# Mutating a minibinder against YopX protein domain-containing protein

The target was YopX protein domain-containing protein.

Target sequence: MTIQDIIGEFQIIGSNQDESDNTYKGTLSLTLDANNRIIAKWLINKSQQQLGTGFFKDNILVINFNYQGYENTIYKGVVVYRCISKDILDGFWSEELGNPLFLGDERCFRIKEKELIN

Starting binder sequence: MSEEEREDDERILREAIEALENNAAAARFVKNLVRRVKDPERLVRLMRVFFEMLEARGDEGDERGPQ

Folding the sequences together gives this model.
């Protein structure tokens, strides 16, 4: 599996880094910039945007992400996805200041970008 | 698709309906489905149906990160 295989758009569902059952859903966009760096853009709950940059090796995708939270606080973390296939990513994540005893999880399922013209 | 696979998909879709009850049920359903269904093409098909159900439910989930 190559980096080109994982580029595209995904629907996501995940759980936050805590003991609660707080879940979220949204989309993840994976693209390459001019230097072949992986650029990740999440849209969570139709409103929250998160951004990241990352790399891919041995079917593992690692992304350093950040987002602006409440009162303009910047939160940072890392997500690691195991690429089960080009269409399915299975990941876990932690924020820099999060409780290290808990990990978030997130699963991603590829969206066919042109379902009428694939 | 075999008759056994078709019957199993029907059971999974019934579980999906119950999983729409709340966000915790949805998260458990997805986790279990990924473990249960090893064929990637089949998993993607089932998950697309589930995402359509979530969209039709209309509920908003939480944000990712601290609330």
């Amino acid at each position: 599996m190559t980096i080109q295989d994982i580029i595209g758009e995904f629907q996501i569902i995940g759980s936050n880094q805590d003991e609660s059952d707080n879940t979220y859903k949204g989309t993840l966009s994976l693209t390459l910039d001019a230097n072949n760096r992986i650029i990740a853009k999440w849209l969570i709950n139709k409103s929250q945007q998160q951004l990241g940059t990352g790399f891919f090796k041995d079917n593992i995708l690692v992304i350093n992400f950040n987002y602006q939270g409440y009162e303009n606080t910047i939160y940072k973390g890392v997500v690691v996805y195991r690429c089960i296939s080009k269409d399915i990513l299975d990941g876990f994540w932690s924020e820099e200041l999060g409780n290290p005893l808990f990990l978030g999880d997130e699963r991603c399922f590829r969206i066919k970008e042109k379902e009428l013209i694939n | 698709m075999s008759e056994e696979e078709r019957e199993d998909d029907e059971r999974i879709l019934r579980e999906a309906i119950e999983a729409l009850e709340n966000n915790a049920a949805a998260a458990r359903f997805v986790k279990n489905l990924v473990r249960r269904v090893k064929d990637p093409e089949r998993l993607v098909r089932l998950m697309r149906v589930f995402f359509e159900m979530l969209e039709a439910r209309g509920d908003e989930g939480d944000e990712r990160g601290p609330q």

Every structure and binding effect described here was predicted by computation, not measured.

## Asp62Leu

Following the binder mutation Asp62Leu, the target was predicted to be bound better than by the starting design. In the binder's C-terminal loop, aspartate had rested against target Asn22 and shared a backbone hydrogen bond with Thr23. Leucine gave up that bond but lay against target Asn22, Thr23 and Tyr24, suggesting that broader nonpolar contact was worth more. Leu62 was carried forward.

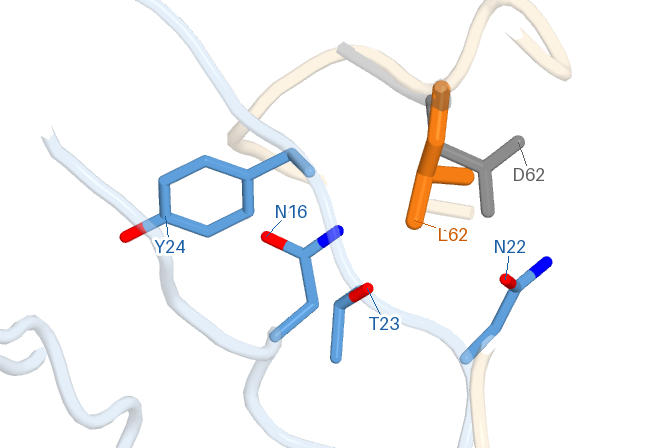
Asp62Leu beside target Asn22, Thr23 and Tyr24, with the old side chain gray, the new one orange and target residues blue. Only one of the repeated predictions is pictured each time, with dashes for its possible hydrogen bonds; the text goes by what most predictions agree on, which may be fewer bonds.

## Gly61Leu

The Gly61Leu mutation sharply reduced predicted affinity relative to the best design so far. The loop glycine had hydrogen-bonded through its backbone to target Asn45, whereas the variant could not be placed reliably on the target. The loop may need glycine's small size or its unusual backbone freedom.

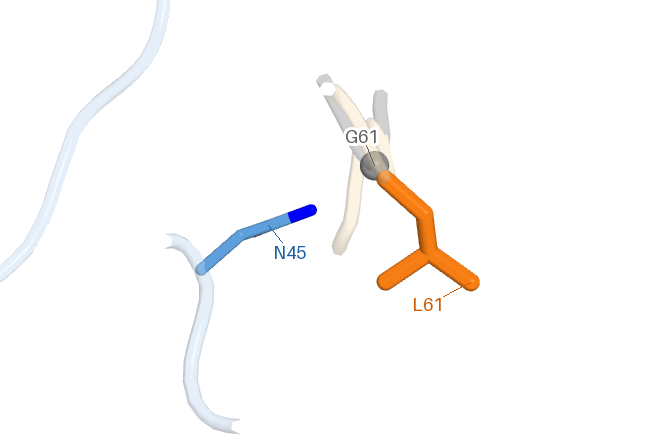
Gly61Leu beside target Asn45.

## Ala27Met and Met47Val

With Ala27Met and Met47Val in place, modelled binding was far worse than for the best design so far. Binder Ala27, in helix 2, had only grazed target Asp21 and Thr23, while binder Met47, in helix 3, had leaned on target Phe109. No dependable bound arrangement emerged, and this variant alone could not separate the two effects.

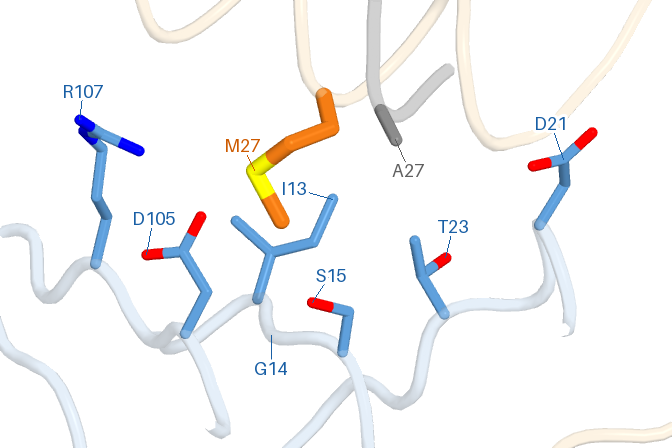
Ala27Met near target Ile13, Asp21, Thr23 and Arg107.

## Met47Val

Next to the best design so far, the Met47Val variant was predicted to bind far worse. Valine still touched target Phe109, but a short, branched side chain probably could not fit against the ring as flexible methionine did. This mutation was thus enough for a large loss without Ala27Met.

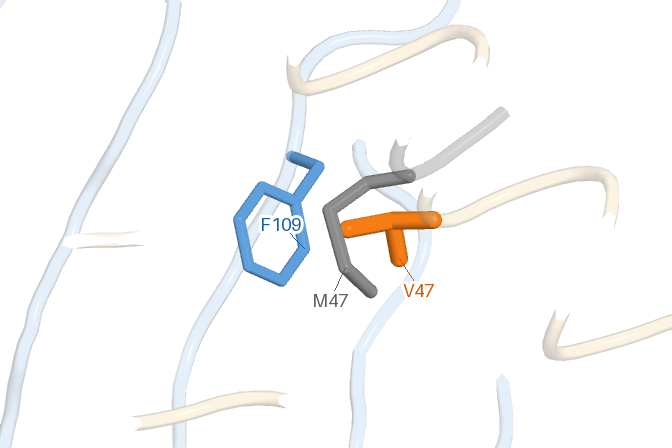
Met47Val beside target Phe109.

## Asn23Pro and Leu62Glu

Following Asn23Pro and Leu62Glu, binding was expected to be weaker than with the best design so far. Binder Pro23 stayed against target Asn22 but lost asparagine's hydrogen bond to it. Binder Glu62 hydrogen-bonded to target Asn22 and the Thr23 backbone, yet gave up leucine's packing against Thr23 and Tyr24. Either loss, or strain from proline in helix 2, could have been responsible.

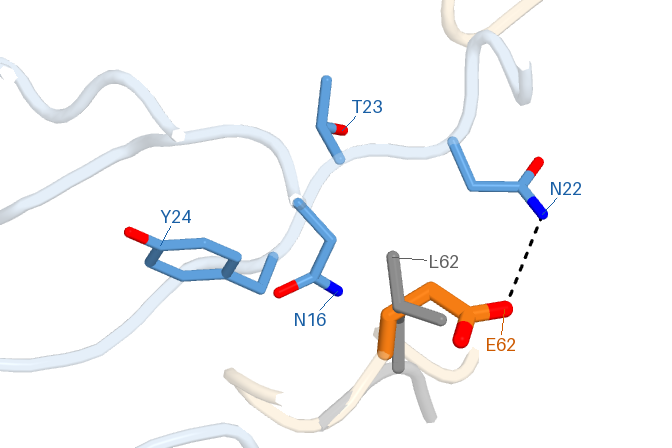
Leu62Glu beside target Asn22, Thr23 and Tyr24.

## Leu54Gln and Leu62Tyr

The Leu54Gln and Leu62Tyr mutations lowered predicted affinity below that of the best design so far. Binder Gln54, in helix 3, kept the contact with target Lys25. Binder Tyr62 covered the same residues as leucine and added a hydrogen bond to target Asn22. The contacts did not explain the decline, and both leucines stayed.

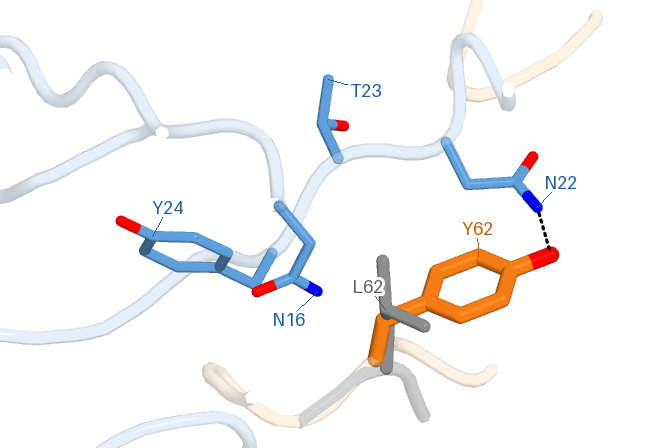
Leu62Tyr beside target Asn22, Thr23 and Tyr24.

## Arg14Ala and Arg48His

With Arg14Ala and Arg48His in place, the target was predicted to be engaged better than by the best design so far. Binder position 14, in helix 1, had no lasting target contact before or after. In helix 3, Arg48 had formed a salt bridge with target Glu115. Histidine instead hydrogen-bonded to target Gln11, Glu115 and the Arg110 backbone, and rested against Ile111. This wider network was a plausible source of the gain, although neither mutation was tried alone. Both were carried forward.

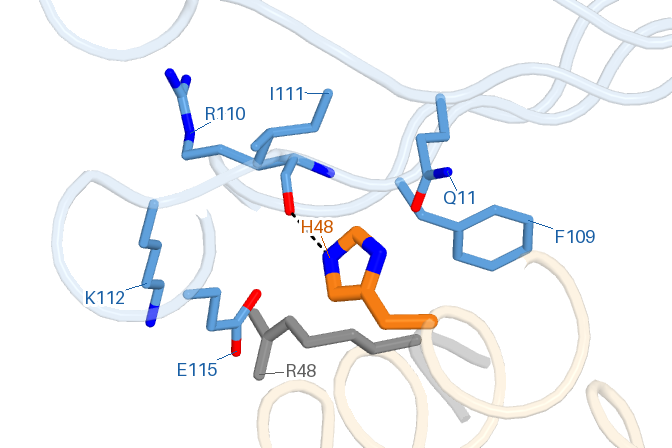
Arg48His among target Gln11, Arg110, Ile111 and Glu115.

## Phe51Tyr

Compared with the best design so far, the Phe51Tyr variant had far worse computed binding. Phenylalanine in helix 3 had nestled among target Gln11, Ile12, Ile13 and Phe109. Tyrosine lost Ile12 and Phe109, reaching instead to target Lys25 and hydrogen-bonding to the Gly26 backbone. Accommodating the hydroxyl apparently drew the ring away from part of its hydrophobic seat.

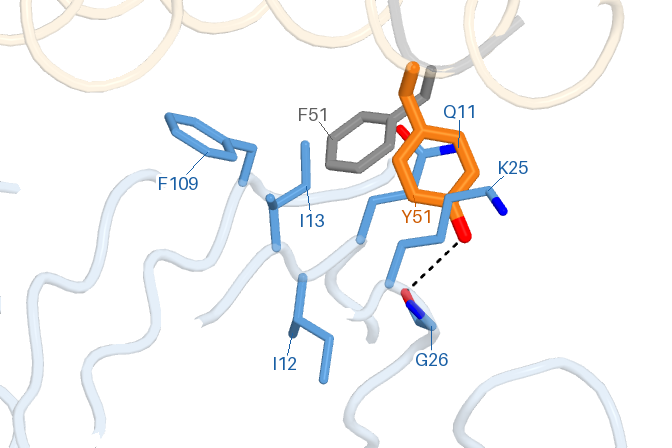
Phe51Tyr among target Ile12, Ile13, Lys25, Gly26 and Phe109.

## Phe51Trp

Following Phe51Trp, the target was predicted to be held far less well than by the best design so far. Like tyrosine, tryptophan kept target Gln11 and Ile13 but exchanged Ile12 and Phe109 for Lys25. The shared pattern suggested a site closely matched to phenylalanine, with little tolerance for a larger aromatic group.

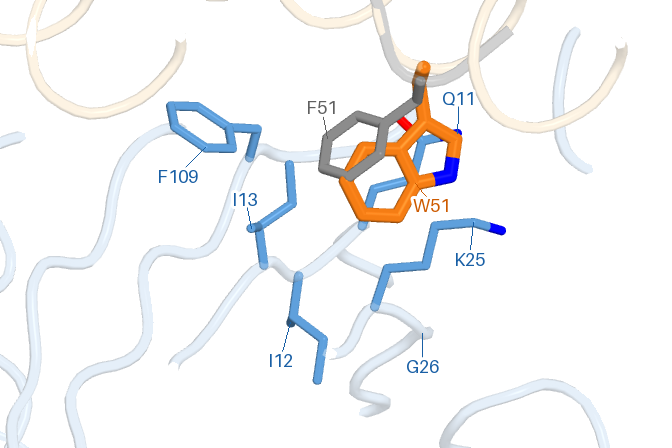
Phe51Trp among target Gln11, Ile12, Ile13, Lys25 and Phe109.

## Val44Lys

The Val44Lys mutation reduced modelled affinity relative to the best design so far. Valine in helix 3 had sat against target Ile88. Lysine left it for a salt bridge with target Asp87, but binder Glu41 now lay near that same negative charge, and binder His48 lost its contacts with target Gln11 and Ile111. The new ion pair probably did not repay these costs.

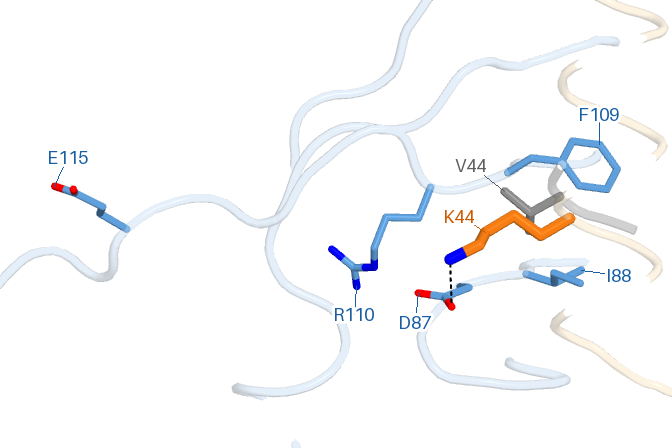
Val44Lys near target Asp87, Ile88 and Phe109.

## Ala24Thr and Val30Asp

With Ala24Thr and Val30Asp in place, predicted binding fell far below that of the best design so far. In binder helix 2, Ala24 had touched target Asp21, and Val30 had touched target Ile13. Neither replacement held a stable contact. A carboxylate is a poor partner for isoleucine, being costly to strip of water, but the threonine may also have contributed.

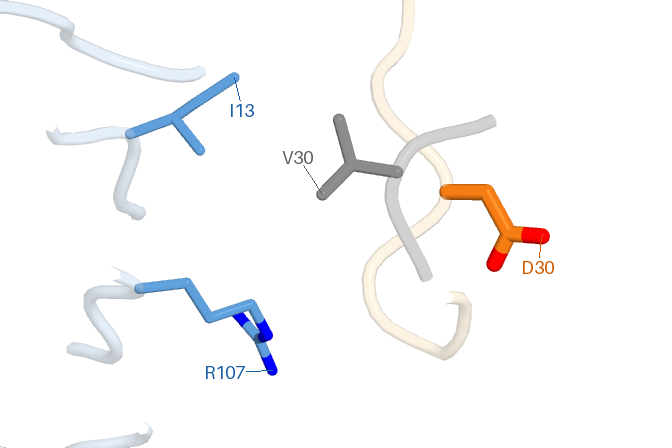
Val30Asp near target Ile13 and Arg107.

## Val30Ala

Next to the best design so far, the Val30Ala variant was computed to bind worse. Alanine only brushed target Ile13 and Arg107, and binder Leu62 lost contact with target Tyr24. Binder position 30 appeared to need a nonpolar side chain long enough to reach the target's Ile13.

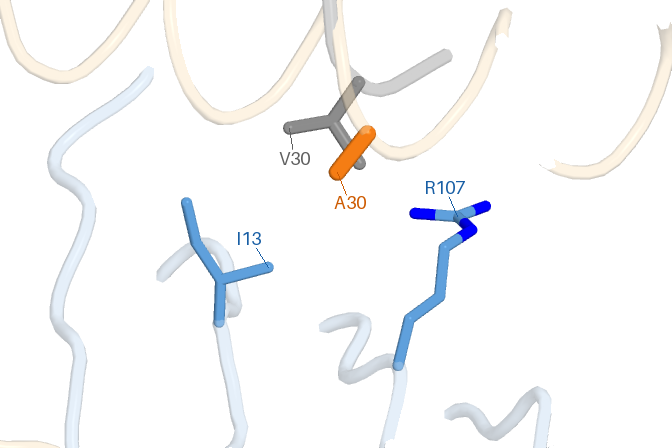
Val30Ala near target Ile13 and Arg107.

## Gly65Tyr

Following Gly65Tyr, the target was expected to be bound far worse than by the best design so far. The loop glycine's backbone hydrogen bond to target Asn16 disappeared, and tyrosine merely skimmed target Asn16, Tyr67, Trp93 and Glu95. Its bulk may have kept the backbone from approaching closely.

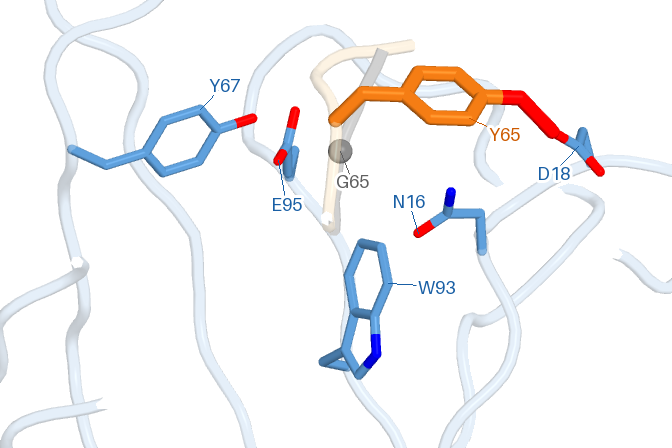
Gly65Tyr near target Asn16, Tyr67, Trp93 and Glu95.

## Leu62Gln and Arg64Leu

The Leu62Gln and Arg64Leu mutations greatly reduced predicted affinity compared with the best design so far, leaving no credible binding geometry. Binder Arg64 had lain among target Tyr24, Trp42, Ile44 and Trp93, hydrogen-bonded to Gln48 and Gln50, and formed a salt bridge with Glu106. Leucine lacks arginine's reach and charge, a likely cause, although replacing the nonpolar Leu62 could also have mattered.

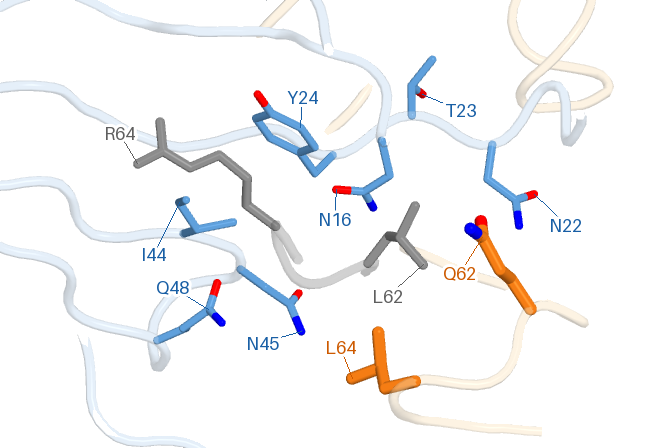
Arg64Leu and Leu62Gln laid onto the earlier design's pose, near target Asn22, Tyr24, Ile44 and Gln48.

## Glu63His and Arg64Ser

With Glu63His and Arg64Ser in place, modelled engagement was far poorer than for the best design so far, and the binder's placement became uncertain. Binder Glu63 had touched target Gln48 and hydrogen-bonded through its backbone to target Asn16. Serine was presumably too small to fill arginine's aromatic-lined site. The result again pointed to Arg64 without isolating it.

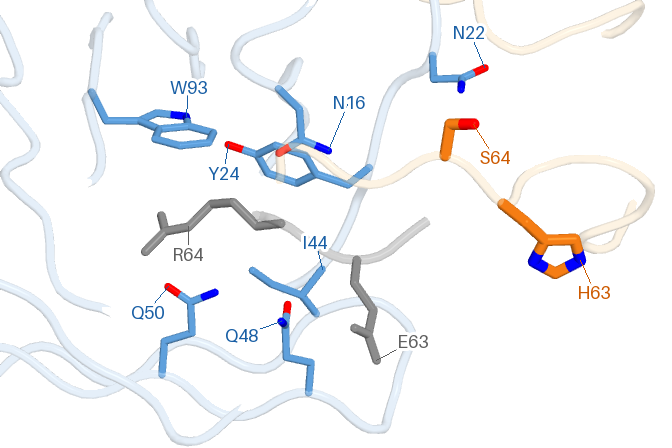
Arg64Ser and Glu63His laid onto the earlier design's pose, near target Asn16, Gln48, Gln50 and Trp93.

## Val44His and His48Glu

Next to the best design so far, the variant with Val44His and His48Glu was predicted to bind better. Binder His44 kept valine's contact with target Ile88, added Asp87, Phe109 and Lys112, and hydrogen-bonded to the Arg110 backbone. Binder Glu48 surrendered the earlier histidine's network and scarcely reached target Lys112. In effect, the bond to Arg110 moved one turn along the binder's helix. Elsewhere, binder Lys31 gained a salt bridge with target Asp105. The gain belonged to the pair, and both mutations were carried forward.

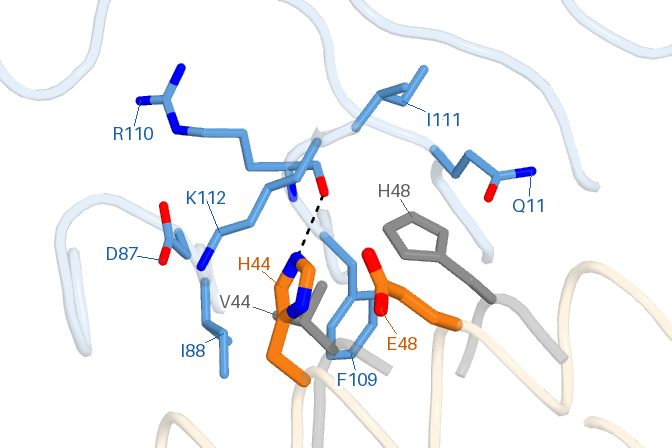
Val44His and His48Glu near target Ile88, Phe109, Arg110 and Lys112.

## Met47Ile

Following Met47Ile, predicted binding was far weaker than for the best design so far. Isoleucine still met target Phe109, but other interactions lapsed, including the salt bridge from binder Lys31 to target Asp105. Like valine, isoleucine branches close to the backbone, which may have suited both the helix and the fit against the ring less well. Met47 was retained.

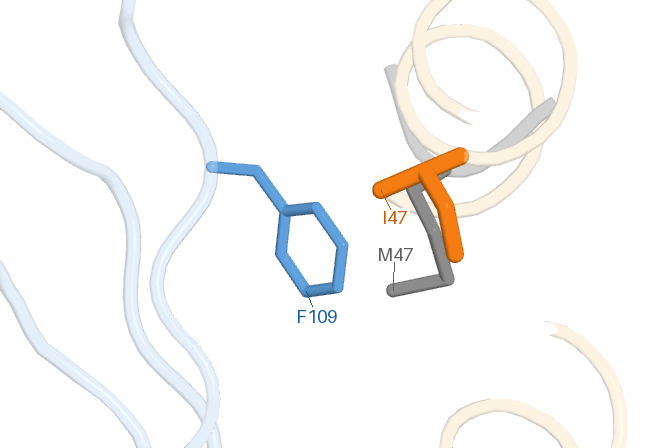
Met47Ile beside target Phe109.

## Arg14Ala, Val44His, Arg48Glu and Asp62Leu together

The best design overall differed from the start by these four mutations. It was predicted to bind far better than the starting design, with a confidently modelled interface.

Final binder sequence: MSEEEREDDERILAEAIEALENNAAAARFVKNLVRRVKDPERLHRLMEVFFEMLEARGDEGLERGPQ

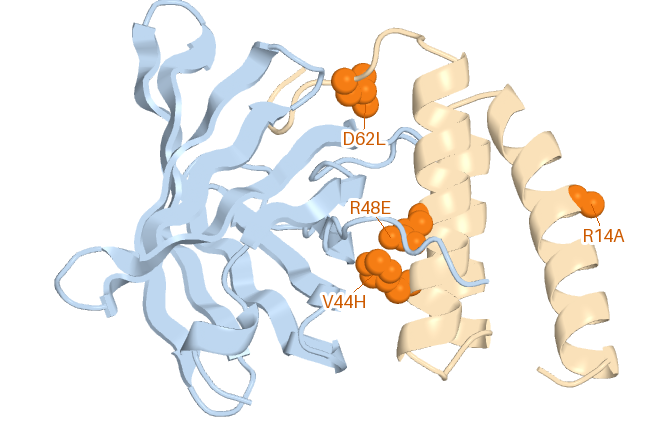
The whole final complex, with the target pale blue, the binder pale orange and side chains that differ from the start as orange spheres.

## What the target wants from a binder

On the binder's helices, the predictions favored closely fitted nonpolar side chains: Val30 against target Ile13, unbranched Met47 against target Phe109, and Phe51 spanning both. They also favored designs with a histidine that could hydrogen-bond to the target's Arg110 backbone, best at position 44 in combination with Glu48. In the binder's loop, they favored glycine at 61 and 65, leucine at 62 against target Asn22 to Tyr24, and probably the long, positive Arg64 among the target's aromatic rings and Glu106.

The predictions disfavored bulk in place of the loop glycines, branching near the backbone at 47, larger rings at 51, a smaller side chain at 30 and probably an acidic one there too. They also argued against trading hydrophobic contact for a new hydrogen bond or salt bridge, as happened with binder Tyr51 and Lys44.